# An antibody Fv against arsenate reductase, change by change

The target is arsenate reductase from Lactococcus.

Target sequence: MIRVYGEDKEKTLQKCVDWMCSHDLPFERVTKKNVNKEIVIDILKLTEGGFDDCVKNGYHAALNNCSFTEALNFIVKNPAILKEPIFFSETKLVVGFQIENLSVFLPRNQRGRGI

Starting Fv: VH: QVQLPESGPRLVKPSETLSLTCSVSGESITTDNVDWTWIRQHPGKGLEWIGNIRYNVPPFYSPSLKTRLTISIDTSKNQFYLRLNSATAADTAVYYCARLQVLELDSQPVSFYMDVWGQGTTVTVSS VL: DIVMTQSPLSLPVTPGEPASISCRSSQSLLHSNGYSSLDWYLQKPGQSPQLLIYLASKRFSGVPDRFSGSGSGTYFTLKISRVEAEDVGVYYCMQAYDLLLTFGQGTKVEIK

This is the structural model for those sequences.
Amino acid sequence: MIRVYGEDKEKTLQKCVDWMCSHDLPFERVTKKNVNKEIVIDILKLTEGGFDDCVKNGYHAALNNCSFTEALNFIVKNPAILKEPIFFSETKLVVGFQIENLSVFLPRNQRGRGI
Amino acid sequence: QVQLPESGPRLVKPSETLSLTCSVSGESITTDNVDWTWIRQHPGKGLEWIGNIRYNVPPFYSPSLKTRLTISIDTSKNQFYLRLNSATAADTAVYYCARLQVLELDSQPVSFYMDVWGQGTTVTVSS
Amino acid sequence: DIVMTQSPLSLPVTPGEPASISCRSSQSLLHSNGYSSLDWYLQKPGQSPQLLIYLASKRFSGVPDRFSGSGSGTYFTLKISRVEAEDVGVYYCMQAYDLLLTFGQGTKVEIK
């Protein structure tokens, strides 16, 4: 199951959602109120660079000067510092609204050209 | 209009706790996208950021003060506080509170600015 | 920590003439969207600091247009096109790129 975190401040997120729907990719929305430790850990497990890959620039040094537990608690209490949007499954992660990157969620036989 | 008067003892003895209050008037301390900030200025010196707090979020502290520093909020009084343990003469300064606005640029880049400052309160740490 | 270095530290000025203050950061403050996170503050004698410029070049509300900011990345300039007597005080740059906020040492502007 793909999960989608972020707000549609401009129509950019809706374009990604429409693309996913047109390719029969089911998903669930994660709201800021629903962000918990398990969700943040699930995202972090999929990153190469840890917090820097999923947290907005203004908080990179601040969180890297905290213990993991402190940083995690800060994100859960202020999920607005997460980058938006974040698309994630059990094995795949896409941060940002570039629709071409979402093809990683397709079955391998469809990734070259999904209709 | 938002105002941020600081208050607290002007004289603190060495090894005691320096405790200050910032009273927020004209705005709720729970306002979204705002951090409440402490800044200090040593005699004849420049500005030093101490730390900040947002409603219902753990505070961030200056690394140099983190082990002695506590910042907290009381929403019922619309106030936030500074506690600095084990005060020394090196903590003698003018202490300011300020409102830190968080500016989000197209949902990714963030920046910060302090648009409202208190008048400052002088704290002397001396025997 | 991002270190902010101001030059000059003392700037005697004549009213009516231009003034310029520089600020250098130990790392880039530039974002991918083209903005640089650099603020300028003025502390007039006996007063609290006040915001002048944010995002390197944007004047805060109520700030006279004789104040302008420029620069990007690691080098920034605050200019006063025609200095007035009320412009005396200490000017600070501050990096606003990361929440671990750091200030320059300050530039004291005073009348000759």
């Amino acid at each position: 199951m793909i999960r989608v975190y972020g707000e549609d401040k401009e129509k950019t997120l809706q374009k990604c959602v429409d693309w996913m729907c047109s390719h029969d990719l089911p998903f669930e929305r994660v709201t800021k109120k629903n962000v918990n430790k398990e969700i943040v850990i699930d995202i972090l497990k999929l990153t190469e660079g840890g917090f820097d890959d999923c947290v907005k620039n203004g908080y990179h040094a601040a969180l890297n000067n905290c213990s993991f537990t402190e940083a995690l608690n800060f994100i859960v209490k202020n999920p607005a510092i997460l980058k938006e949007p974040i698309f994630f499954s059990e094995t795949k992660l896409v941060v940002g609204f570039q629709i071409e990157n979402l093809s990683v969620f397709l079955p391998r036989n469809q990734r070259g050209r999904g209709i | 209009q938002v105002q941020l008067p600081e208050s607290g003892p002007r004289l603190v003895k060495p090894s005691e706790t320096l405790s200050l209050t910032c009273s927020v008037s004209g705005e709720s301390i729970t306002t979204d996208n705002v951090d409440w900030t402490w800044i200090r200025q040593h005699p004849g010196k420049g500005l030093e950021w101490i730390g900040n707090i947002r409603y219902n979020v753990p505070p961030f502290y200056s690394p140099s003060l983190k082990t002695r520093l506590t910042i907290s909020i009381d929403t019922s009084k619309n106030q936030f506080y500074l506690r600095l343990n084990s005060a020394t003469a090196a903590d003698t300064a003018v202490y300011y509170c300020a409102r830190l606005q968080v500016l989000e640029l197209d949902s990714q880049p963030v920046s910060f600015y302090m648009d409202v400052w208190g008048q400052g309160t002088t704290v002397t740490v001396s025997s | 920590d991002i270190v902010m270095t101001q030059s000059p530290l003392s700037l005697p000025v004549t009213p009516g003439e231009p003034a310029s203050i520089s600020c250098r950061s130990s790392q880039s403050l530039l974002h991918s969207n083209g903005y640089s996170s650099l603020d300028w503050y003025l502390q007039k004698p006996g007063q609290s600091p006040q915001l002048l410029i944010y995002l390197a070049s944007k004047r805060f509300s109520g700030v006279p247009d004789r104040f302008s900011g420029s620069g990007s990345g690691t080098y920034f300039t605050l200019k006063i096109s025609r200095v007035e007597a009320e412009d005396v005080g200490v000017y600070y740059c501050m990096q606003a790129y990361d929440l671990l906020l750091t200030f320059g040492q300050g530039t004291k502007v005073e009348i000759k």

All structures and binding outcomes here are computed predictions, and none has been measured experimentally.

## The light chain beside the target's N57–Y59 loop

Computationally, the binder carrying L:L99W binds far less favorably than the starting design, our first reference. (H: and L: mark the binder's heavy and light chains, target residues have no prefix, and each chain is numbered sequentially.) In CDR-L3, L:L99 rests against Y59 and shares a backbone hydrogen bond with G58. With tryptophan, the Fv cannot be placed reliably on the target, which suggests that the large ring does not fit. Leucine stays.

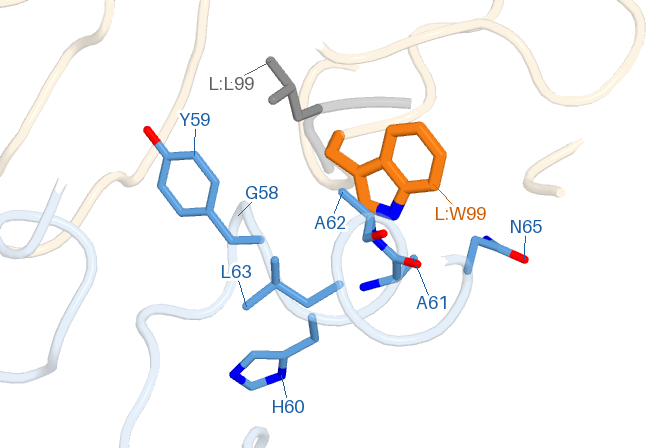
L:L99W laid onto the reference pose near G58, Y59 and A62, with the old side chain gray, the new one orange and target residues blue. The close-ups each come from a single predicted structure, whose polar contacts are dashed; the text goes by what most predictions agree on, which may be fewer bonds.

L:Y97F, in the same loop, leaves predicted binding about as it is. Either ring only grazes N57 and G58, so the tyrosine hydroxyl seems to contribute little. The reference stands.

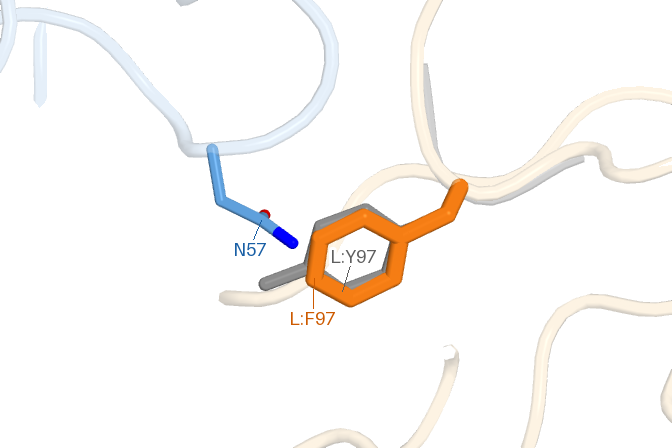
L:Y97F beside target residue N57.

## CDR-H3 and CDR-L1 around N57, K83 and E84

Following H:P109L, predicted binding is enhanced, and this variant becomes the reference. The CDR-H3 proline hardly reaches N57, whereas leucine settles against it. Nearby, H:S107 gains packing against E84 and hydrogen bonds to its backbone. Because proline restricts backbone geometry, the benefit may come from letting the loop adjust as much as from the new side chain.

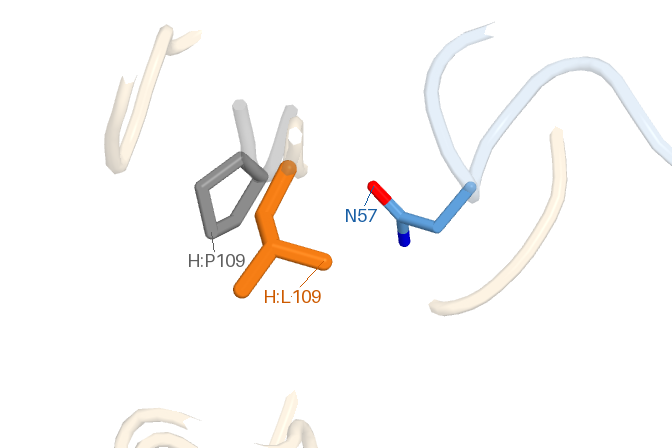
H:P109L beside target residue N57.

The H:Q108E variant shows essentially unchanged predicted binding. Glutamate preserves glutamine's backbone hydrogen bond with N57 and its contact with K83, and adds a salt bridge to that lysine. The cost of pulling charged groups out of water may cancel their attraction. Glutamine is retained.

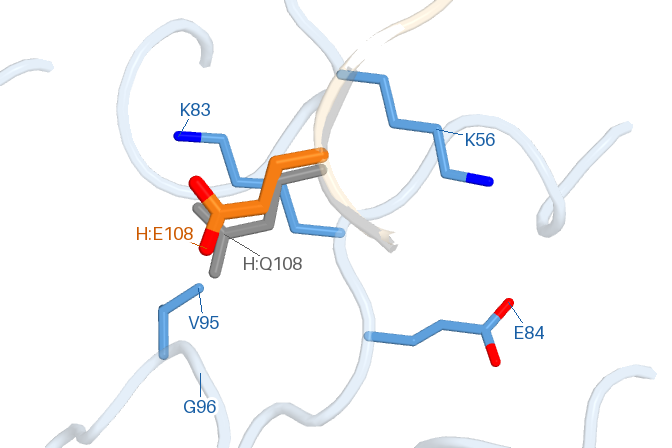
H:Q108E with target residues K56, K83 and E84.

Computationally, the binder carrying H:S107Y binds comparably to the reference. Tyrosine keeps the backbone-to-backbone bond with E84 and the packing against E84 and F97. It gives up serine's other hydrogen bond to E84, but touches K9 and bonds to its backbone. This looks like an even trade, and serine stays.

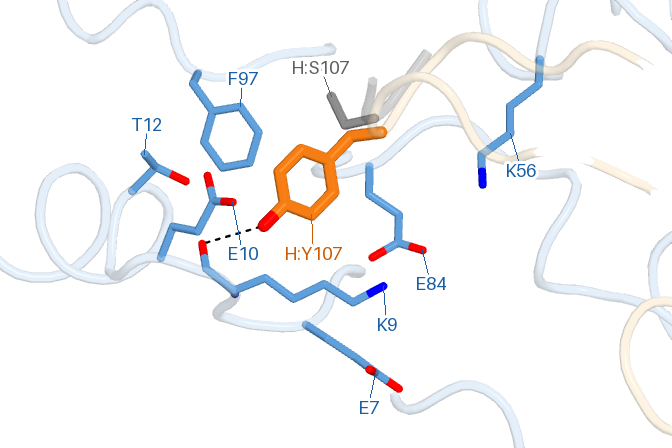
H:S107Y with target residues K9, E84 and F97.

L:H31D, in CDR-L1, makes little difference to modelled binding and is not kept. Histidine hydrogen-bonds to N57, while aspartate finds no lasting partner on the target. That bond is apparently dispensable, as can happen when water offers a good substitute.

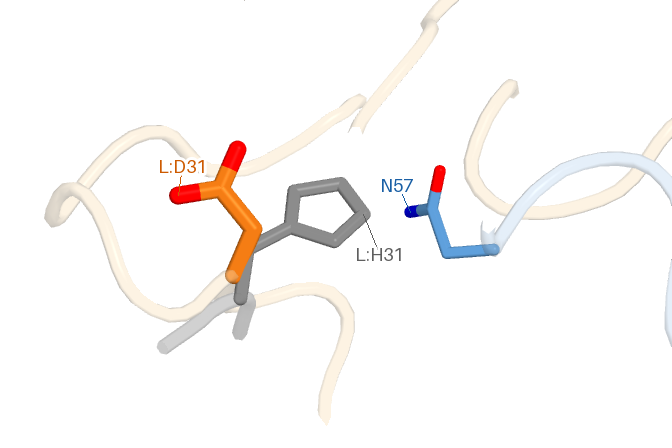
L:H31D beside target residue N57.

## CDR-H2 and CDR-L3 along the target's helices

Following H:P58Q + L:D98Q, predicted binding is reduced. In CDR-H2, H:P58 lies against F74 and K77, but glutamine keeps only F74. In CDR-L3, the contact at L:98 shifts from A61 to G58. Elsewhere, L:L100 loses A62, while H:R54 gains packing and a hydrogen bond with N78. Looser contact with the helices may explain the decline, though neither change can be blamed individually. Both are dropped.

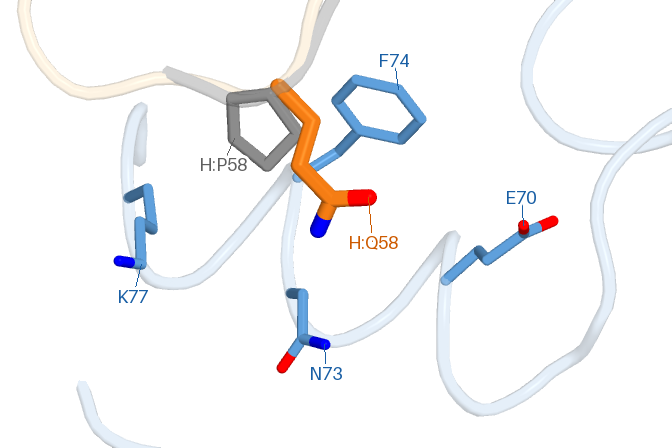
H:P58Q with target residues E70, N73, F74 and K77.

The H:V57Y + L:D98M variant shows weaker predicted binding, so the reference stands. Valine in CDR-H2 touches F74, K77 and N78, and tyrosine, despite its size, loses F74. Methionine keeps aspartate's contact with A61 and adds G58. The effects spread: L:Y97 gains N57, but H:F60 loses L63, and both H:Q108 and H:L109 lose their hold on N57. One or both changes may be nudging the whole Fv out of position.

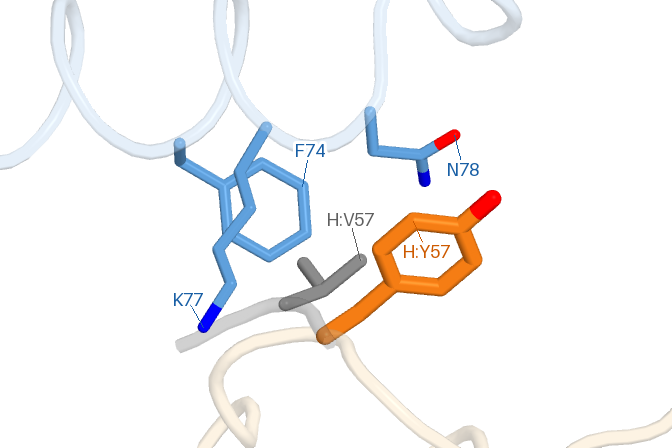
H:V57Y with target residues F74, K77 and N78.

Computationally, the binder carrying H:L109N + L:L100K binds about as well as the reference, which stays in place. Asparagine only brushes K56 and N57, where leucine sat against N57. Lysine scarcely reaches A61, where leucine covered A61 and A62. H:F60 also loses L63 and F74. The contacts do not explain why these losses cost so little, but the result hints that H:109 need not be leucine.

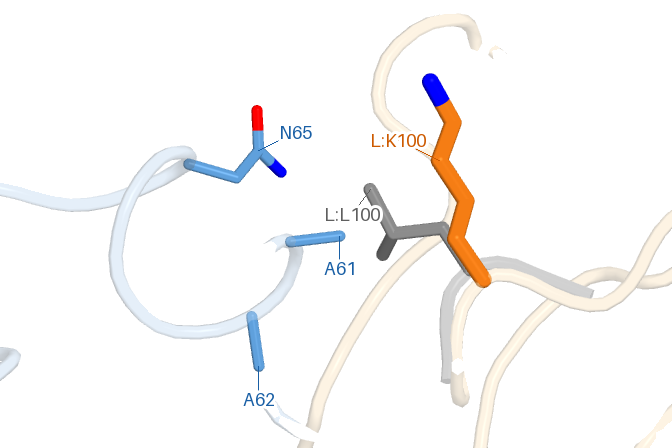
L:L100K with target residues A61, A62 and N65.

H:F60L + H:L109A strengthens predicted binding, and the pair enters the reference. Phenylalanine in CDR-H2 touches A62, L63 and F74, while leucine keeps only F74. Alanine gives up the packing against N57 and merely skims it and K56. The gains lie with their neighbors: H:P58 reaches N73, and H:Q108 bonds to the backbone of E84. H:V110 loses K56, but its hydrogen bond with N57 now joins backbone to backbone. Smaller side chains may let both loops settle better, although the two changes' contributions cannot be separated.

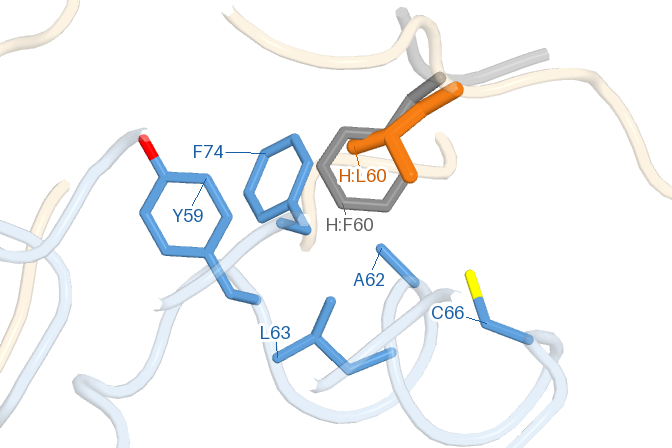
H:F60L with target residues A62, L63, C66 and F74.

## The E84 loop and the helical face

Following H:S107A + L:Y97D, predicted binding is essentially unaltered, and neither change is kept. Alanine loses the bond from serine's hydroxyl to E84, but retains the packing and the backbone pairing. Aspartate at L:97, like tyrosine, stays at the fringe of N57 and G58. Neither original side chain appears essential.

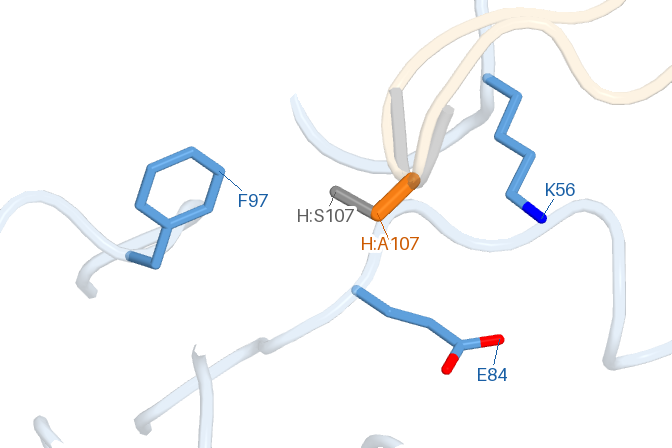
H:S107A with target residues K56, E84 and F97.

The H:S107V + L:L100E variant shows reduced predicted binding and is set aside. Valine keeps the backbone pairing and packing with E84 and adds F97, but lacks the hydroxyl bond. Glutamate keeps A61 and trades A62 for a hydrogen bond to N65. Elsewhere, H:L60 gains A62 and H:E104 forms a salt bridge with K9. However, H:V110 loses its backbone bond with N57, and L:D98 loses its bonds to the backbone of H60 and A62. These losses plausibly outweigh the gains, though which change causes them is unresolved.

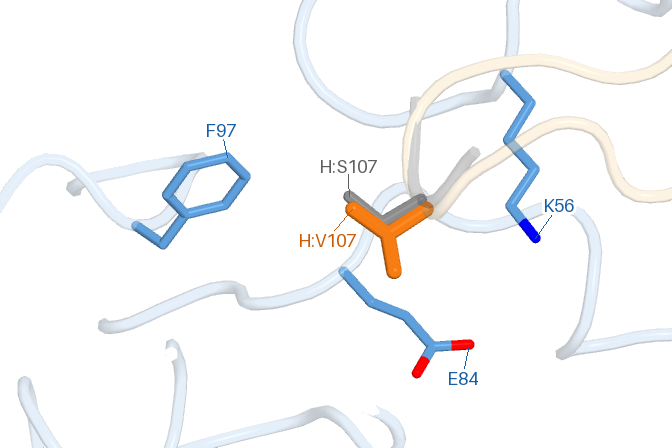
H:S107V with target residues K56, E84 and F97.

Computationally, the binder carrying H:S107D binds much like the reference. Aspartate keeps the backbone pairing and packing with E84, loses the hydroxyl bond and forms a salt bridge with K9. It also brings a negative charge close to E84, so attraction and repulsion may roughly cancel. Serine remains.

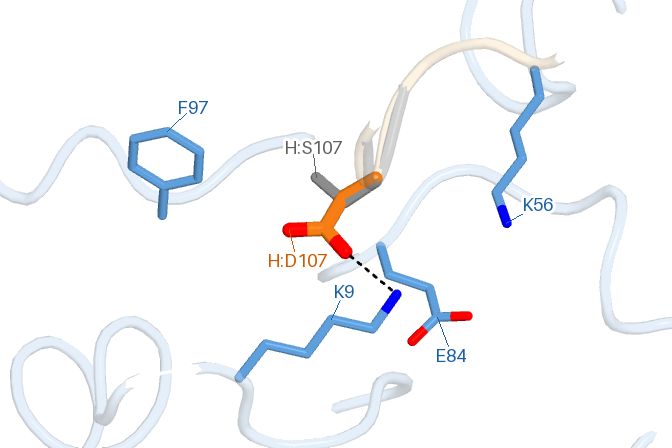
H:S107D with target residues K9, K56, E84 and F97.

H:P58I + H:S107Y weakens predicted binding and is not carried forward. Isoleucine keeps F74 but exchanges N73 and K77 for E70. Tyrosine retains the backbone pairing and packing with E84, loses the hydroxyl bond and adds F97, while H:L60 gains A62. Since H:S107Y alone is neutral on an earlier reference, losing the proline is the likelier cause.

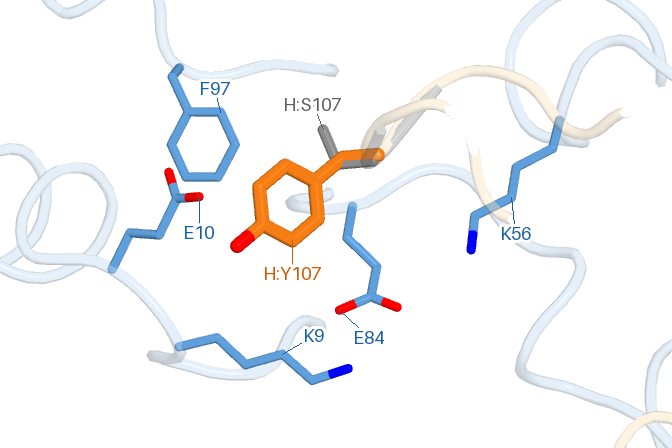
H:S107Y with target residues K9, E10, E84 and F97.

## The interface as a whole

The best design carries H:F60L + H:P109A relative to the start. It is predicted to bind far better than the starting Fv, and its interface is modelled with confidence.

Final Fv: VH: QVQLPESGPRLVKPSETLSLTCSVSGESITTDNVDWTWIRQHPGKGLEWIGNIRYNVPPLYSPSLKTRLTISIDTSKNQFYLRLNSATAADTAVYYCARLQVLELDSQAVSFYMDVWGQGTTVTVSS VL: DIVMTQSPLSLPVTPGEPASISCRSSQSLLHSNGYSSLDWYLQKPGQSPQLLIYLASKRFSGVPDRFSGSGSGTYFTLKISRVEAEDVGVYYCMQAYDLLLTFGQGTKVEIK

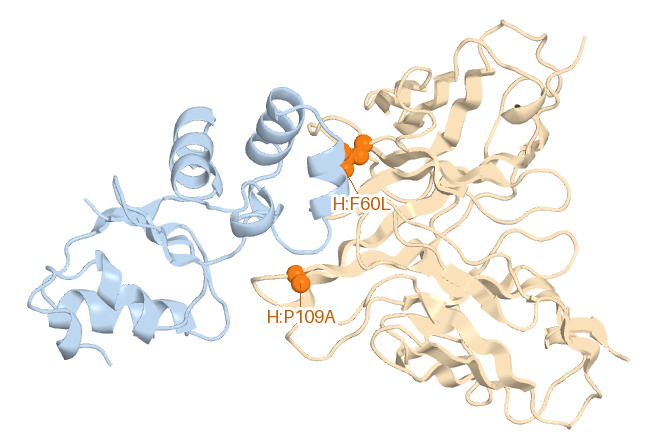
The final complex, with the target pale blue, the binder pale orange and the side chains of H:F60L + H:P109A as orange spheres.

The predictions favor compact nonpolar side chains against the target's helices. H:V57, H:P58 and H:L60 gather around F74, and L:L100 covers A61 and A62. Complementary charges accompany this packing, with H:K66 meeting E70 and H:E104 meeting K56, though no variant alters either residue.

Along the target's loops, they favor backbone hydrogen bonds: H:S107 with E84, H:Q108 and H:V110 with N57, and L:L99 with G58. Nonpolar H:V110, H:F112 and L:L99 lie against Y59, and aspartate at L:98 bonds to the backbone of H60–A62. H:109 appears to do better without proline, and alanine suffices. H:107 and L:97 tolerate varied side chains, and extra salt bridges from H:107 or H:108 bring no predicted gain.

The clearest thing to avoid is tryptophan's bulk at L:99. On the weaker evidence of paired changes, the predictions also disfavor replacing H:P58 or L:D98, putting a large aromatic ring at H:57, or placing a negative charge at L:100.